# A nanobody against the ribonuclease P protein, side chain by side chain

The surface this nanobody covers is one face of a helix, where greasy side chains sit among positive charges, plus a neighboring strand. It belongs to the protein component of bacterial ribonuclease P. Every structure and outcome here is computed; none is measured.

Target sequence: MALKLFTIKKRSTFVMVRKLGSYIKGKNINVQILHNQNLEKSIGVGYTASKKIGNAVKRNKAKRIMRELARKIIINGKINSYYVLIAKSSLLDEKFSNLLIELKEKIND

Starting nanobody: EVQVVESGGGLVQPGGSLRLSCAASGFTFDFSGTVVAWYRQAPGNQHERVAIILPGGGTGYRDSVKGRFTISRDNAKNTGYLQMNSLKSEDTAVYYCATLNLGGGDDEDGKIYWGQGTQVTVSS

Structure prediction before any mutation:
Amino acid sequence: MALKLFTIKKRSTFVMVRKLGSYIKGKNINVQILHNQNLEKSIGVGYTASKKIGNAVKRNKAKRIMRELARKIIINGKINSYYVLIAKSSLLDEKFSNLLIELKEKIND
Amino acid sequence: EVQVVESGGGLVQPGGSLRLSCAASGFTFDFSGTVVAWYRQAPGNQHERVAIILPGGGTGYRDSVKGRFTISRDNAKNTGYLQMNSLKSEDTAVYYCATLNLGGGDDEDGKIYWGQGTQVTVSS
């Protein structure tokens, strides 16, 4: 089981996940995933927002929503993995319950 | 130009061992700052990453190869290695080395260099 979620902060980690991981497109959230890392049974989560979302206030709101989604969904993901959640412009207009379903579907596939 | 060349593949019986090498040359950046990863692809299958080694030496393995495969690197020789022990028929594939520069904001940042692959066949 995952010991904890931690936040990805290094640019190099984001680059590594983008370039070597898998990419799953969604309606409201795109996900990049890199498995089989040595993270001491933890999960790293990164949050980015598409420039198409709008200004900094909207992008920060999208990231707050995605952090709450991660606490509920990514905590049950595969340990020793990085997940990068990328908010699309439609995320801010979507019900949270629908976002939970969408994200759960993407990490199980 | 950056080149990555795999070697060490071949035909081996189940239970046998092979050591793959991934020799990199032509860098404008320091090899020690790269990620080295080994991927494999069997006919009709999607390619999959089997092992990864980070600049700081941290390693990761696909569950199906843990305990049998060991990735390592020799930064002085610009070379990555994959030691493959206890080989199974399921390990039969073309093995590819990938190198990824994670250095600071130079032009080569984030570029993956792939080798042409080396065949590993595990057959009794």

Numbering is sequential along each chain, rather than by an antibody scheme. At the start, the binder's three variable loops meet the target helix: V35 in CDR1 and L100 and I112 in CDR3 surround target L20, while L54 in CDR2 rests on target M16. Binder D109 forms a salt bridge with target R11, and framework residues Y39 and R49 hydrogen-bond to the target backbone.

## 1. What does I112A do in CDR3?

Prediction: The variant binds far more weakly, with no reliable pose on the target. Isoleucine lies against target L20, and alanine is probably too short to reach it.

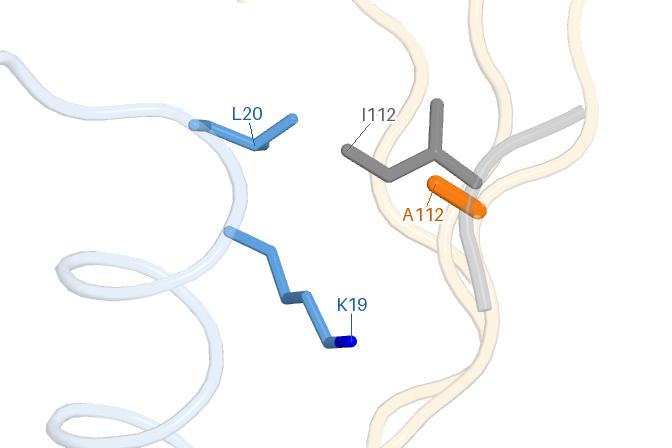
I112A beside target K19 and L20, with the old side chain gray, the new one orange and target residues blue. Dashes in these pictures mark polar contacts in a single prediction; the text counts only contacts that most of the models share.

## 2. How do L102F, G103R and G110A fare together?

Prediction: These CDR3 replacements are computed to be very unfavorable. Beforehand, binder L102 touches target V15, G103 grazes target R11, and the G110 backbone hydrogen-bonds to target K19. Afterward, no convincing complex emerges. Added bulk may crowd the loop, but no single replacement can be blamed.

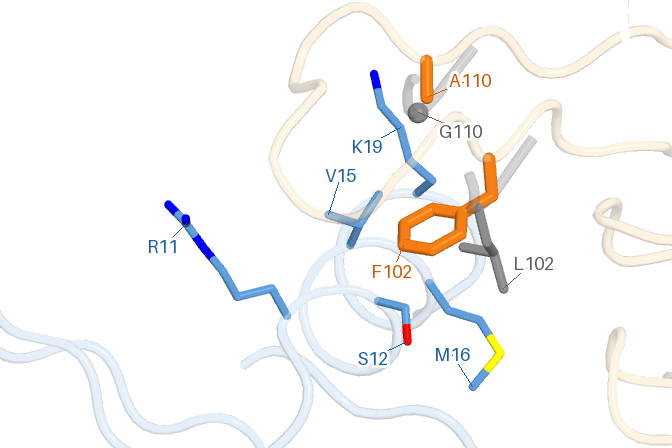
L102F and G110A with target R11, S12, V15, M16 and K19.

## 3. What happens with V35M in CDR1?

Prediction: Binding is expected to be much weaker. Valine sits against target L20, whereas the methionine variant cannot be placed with confidence. The longer chain may not fit this space.

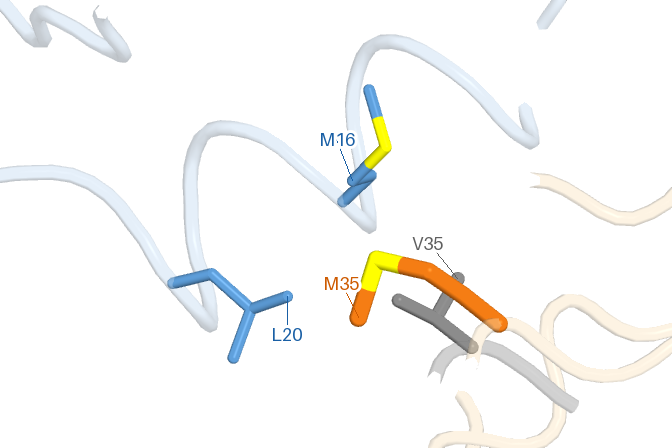
V35M near target M16 and L20.

## 4. How does I112L compare?

Prediction: It is predicted to bind more tightly and becomes the best design so far. Both side chains contact target L20. They are equal in size, so leucine's different branching may simply fit better.

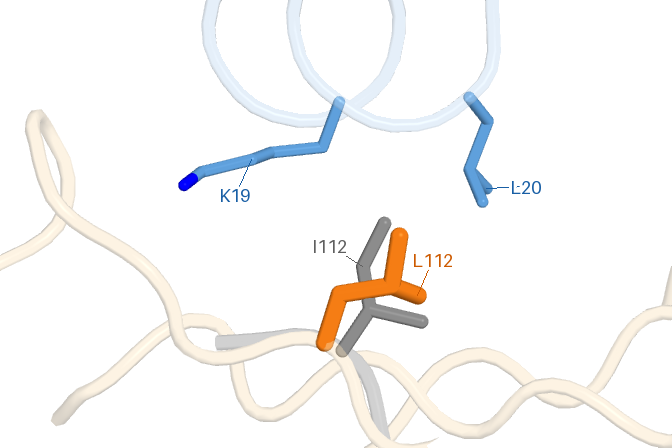
I112L alongside target K19 and L20.

## 5. What follows from L112D?

Prediction: The replacement is computed to be strongly unfavorable, and the pose becomes uncertain. Aspartate puts a charge where leucine covers target L20, which probably costs hydration and sacrifices greasy contact. Leucine stays.

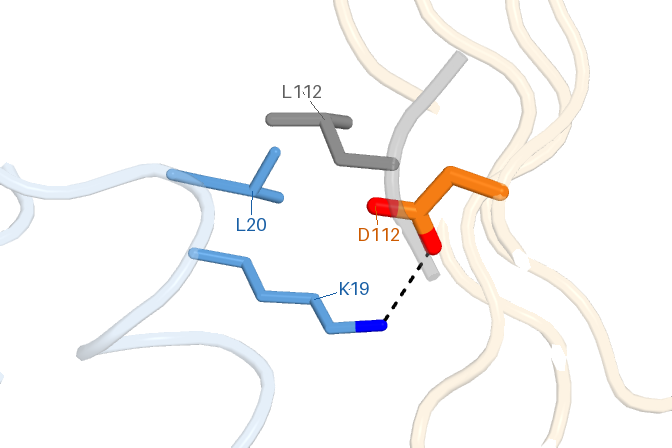
L112D next to target K19 and L20.

## 6. What is the effect of E108D in CDR3?

Prediction: Modelled binding is about the same, and E108 is retained. Neither acid holds a steady contact with the target, so shortening the side chain while keeping its charge plausibly disturbs little.

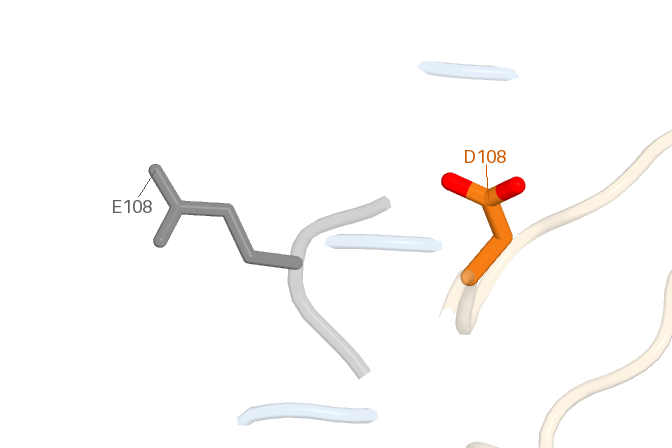
E108D, with the old binder laid onto the new pose and no target residue close enough to draw.

## 7. What does L100D do in CDR3?

Prediction: This design is predicted to bind far more weakly. Leucine nestles among target M16, K19 and L20; with aspartate, no dependable arrangement appears. Despite the nearby lysine, the spot seems to call for hydrocarbon.

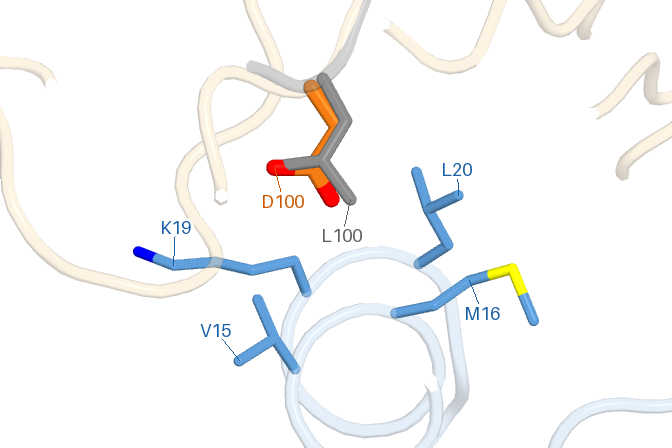
L100D laid onto the earlier pose, with target V15, M16, K19 and L20.

## 8. How does D107G fare in CDR3?

Prediction: The replacement is computed to be roughly neutral and is not kept. Aspartate only brushes target R11 and glycine makes no lasting contact, so there is probably little to lose.

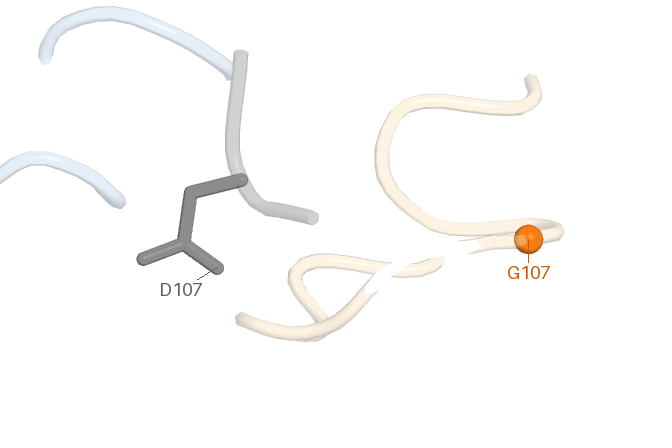
D107G, with the old binder laid onto the new pose and no target residue within drawing range.

## 9. What about L100W?

Prediction: Much weaker binding is expected, with no trustworthy pose. Tryptophan is hydrophobic, but its rigid rings may be too large for leucine's place among target M16, K19 and L20. Together with L100D, this suggests that both size and polarity matter here.

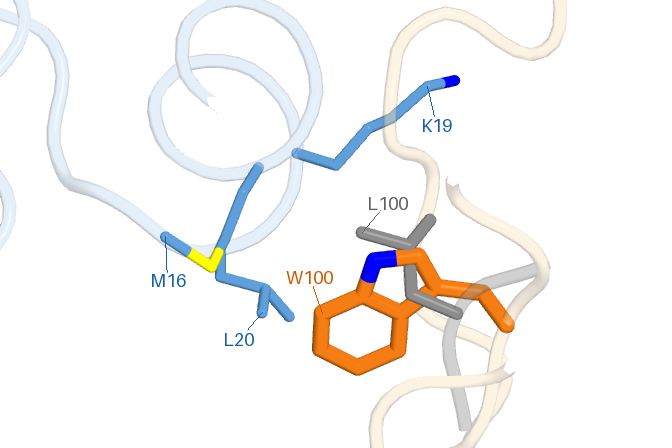
L100W laid onto the earlier pose, with target M16, K19 and L20.

## 10. What comes of combining I52L, L54M and L112D?

Prediction: The combination is computed to be very unfavorable. In CDR2, I52 lightly touches target M16, L20, N36 and Q37, and L54 leans on target M16; in CDR3, L112 covers target L20. The variant has no clear placement. L112D is very damaging alone, so the CDR2 replacements cannot be judged here.

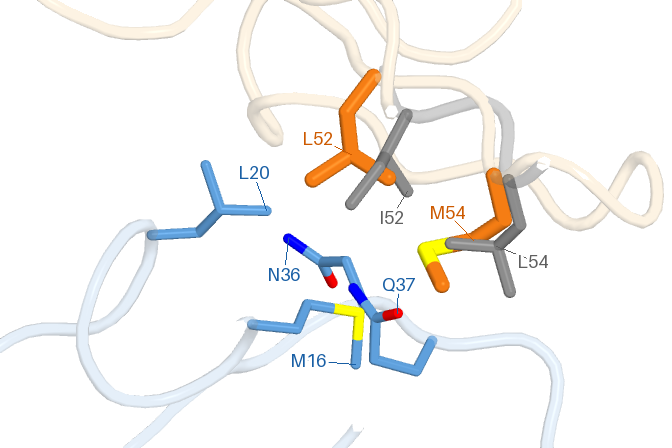
I52L and L54M with target M16, L20, N36 and Q37.

## 11. What happens with N101D in CDR3?

Prediction: The nanobody is predicted to bind more tightly, and D101 joins L112 in the best design so far. Neither asparagine nor aspartate steadily touches the target. Elsewhere, binder V35 gains contact with target M16, and the binder's E108 backbone hydrogen-bonds to target R11. The effect may be indirect, perhaps through the loop's shape or attraction to the positive helix.

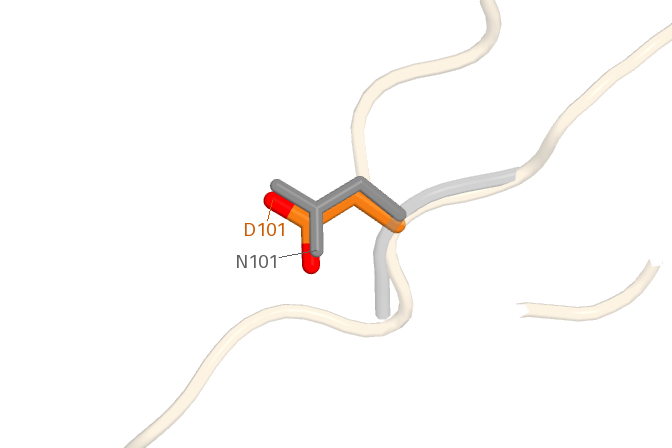
N101D, with no target residue near enough to draw.

## 12. How does L112M compare?

Prediction: Binding is modelled as far weaker. Methionine still meets target L20, while binder D63 gains a salt bridge with target K78 and binder L102 reaches target M16. These contacts do not explain the loss.

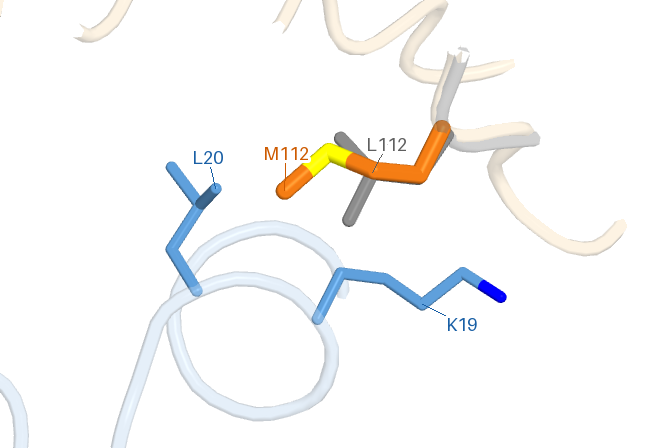
L112M beside target K19 and L20.

## 13. What does G110V do in CDR3?

Prediction: It is computed to be highly unfavorable, leaving the binder's position unresolved. The glycine backbone hydrogen-bonds to target K19. Branched valine may clash there or forbid a bend that glycine allows.

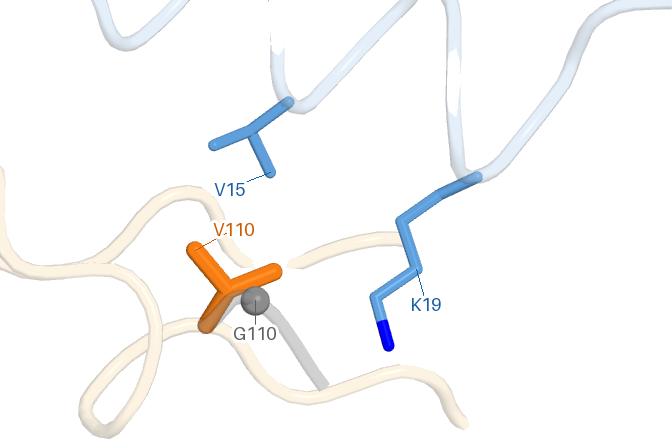
G110V near target V15 and K19.

## 14. How do L54Y, D107M and L112W fare together?

Prediction: The trio is computed to be favorable, and all three enter the best design so far. Binder position 54 trades target M16 for L20, L34 and Q37. Where D107 only skims target R11, M107 hydrogen-bonds to it through its backbone. Binder W112 keeps the contact with target L20.

The whole pose shifts. Binder I52 settles on target L20, P55 meets target M16, and the G56 backbone bonds to target N38. Meanwhile, framework Y39 loses its bond to the target L20 backbone, and R49 lets go of target L34 and H35. CDR2 appears to take over from the framework, though no single replacement can claim the gain.

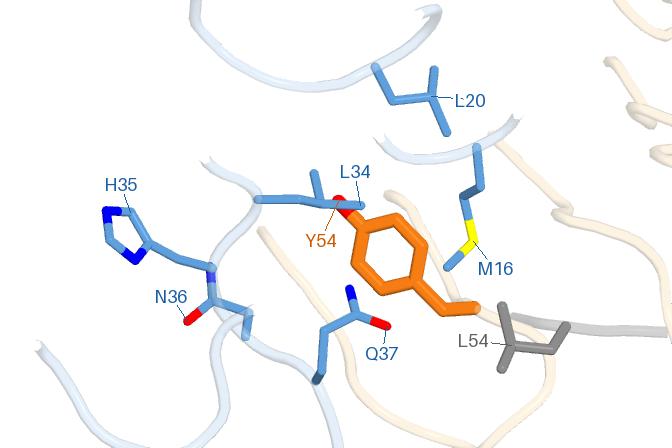
L54Y with target M16, L20, L34, H35, N36 and Q37.

## 15. What is the effect of Y54H in CDR2?

Prediction: The variant is predicted to bind much more weakly. Histidine keeps target L34 and Q37, even adding a hydrogen bond to Q37, but loses L20. That bond apparently cannot make up for a smaller, more polar ring.

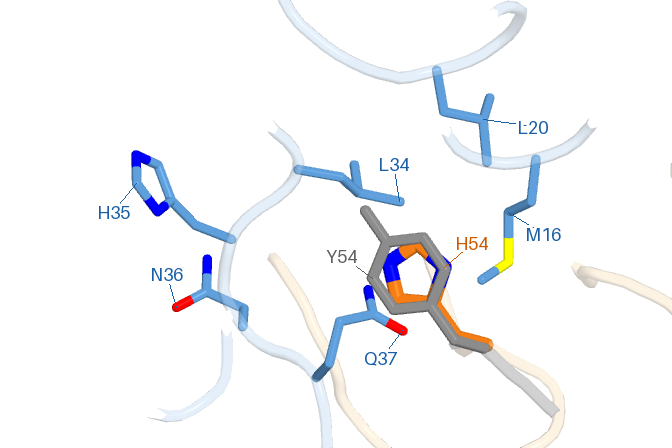
Y54H among target M16, L20, L34, H35, N36 and Q37.

## 16. What follows from Y54M?

Prediction: Far weaker binding is computed. Methionine retains target L20 and L34 but loses Q37. Read alongside the histidine result, this suggests that tyrosine's value lies in spanning the helix, strand and adjoining loop at once.

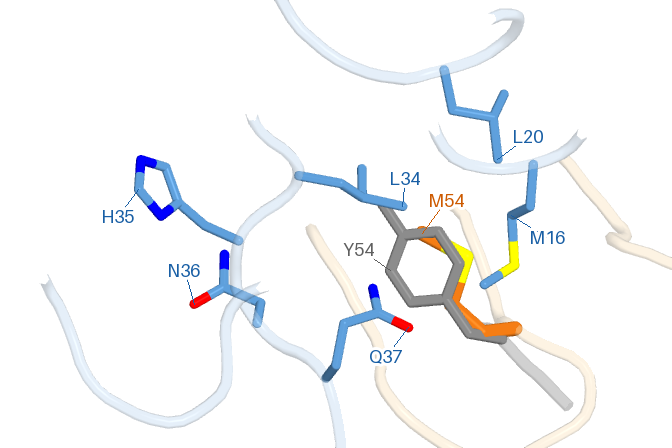
Y54M facing target M16, L20, L34, H35, N36 and Q37.

## 17. What comes of P55E, G56A and L100E?

Prediction: The set is computed to be strongly unfavorable, and no credible pose remains. Beforehand, CDR2's P55 rests on target M16, the G56 backbone bonds to target N38, and CDR3's L100 touches target K19 and L20. Charges at greasy contacts are a likely problem, echoing L100D, but the replacements are not tested separately.

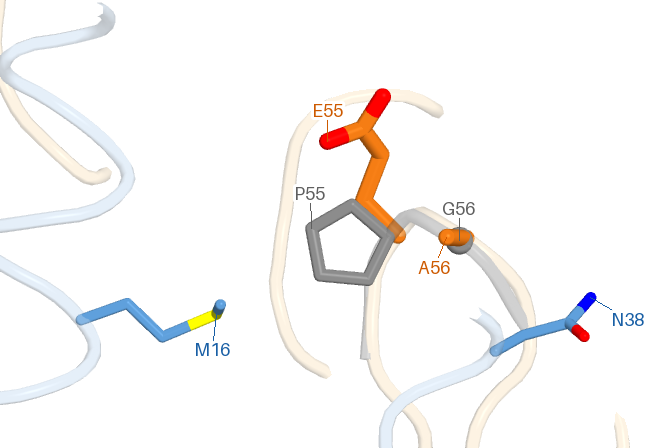
P55E and G56A laid onto the earlier pose, with target M16 and N38.

## What this target wants from a binder

The best design overall comes from trial 14 and carries L54Y, N101D, D107M and I112W relative to the start. It is predicted to bind far more tightly than the starting nanobody, with a confidently modelled interface.

Final sequence: EVQVVESGGGLVQPGGSLRLSCAASGFTFDFSGTVVAWYRQAPGNQHERVAIIYPGGGTGYRDSVKGRFTISRDNAKNTGYLQMNSLKSEDTAVYYCATLDLGGGDMEDGKWYWGQGTQVTVSS

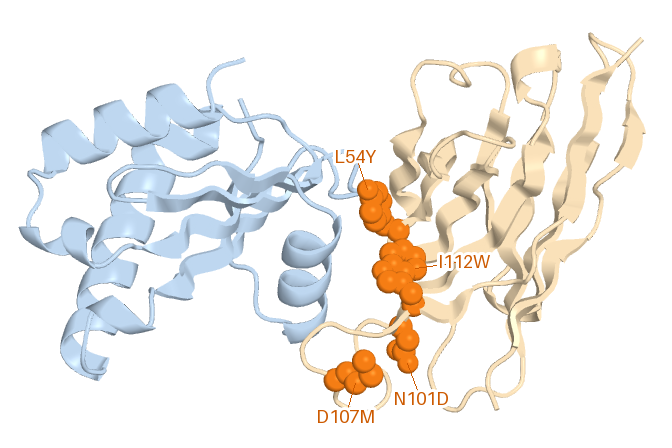
The whole final complex, with the target pale blue, the binder pale orange and side chains that differ from the start as orange spheres.

The predictions favor a hydrophobic collar around target L20, built from binder V35, I52, Y54, L100 and W112. Compact valine suits position 35, leucine suits 100, and tyrosine suits 54 in the final pose. At 112, leucine is preferred to isoleucine, while tryptophan is supported only as part of a combination.

Farther along the helix, binder P55 covers target M16, and L102 covers target S12, V15 and M16. CDR3 also meets the positive residues: the backbones of M107, E108 and D109 bond to target R11, R18 and K19 respectively, and D109 forms a salt bridge with R18. Aspartate is favored at binder position 101 despite having no steady contact.

The predictions argue against acids at binder positions 100 and 112, extra bulk at 35, 100 and 110, alanine or methionine at 112, and histidine or methionine in place of Y54. They favor a greasy center with side chains of the proper shape, and charged partners around its edge.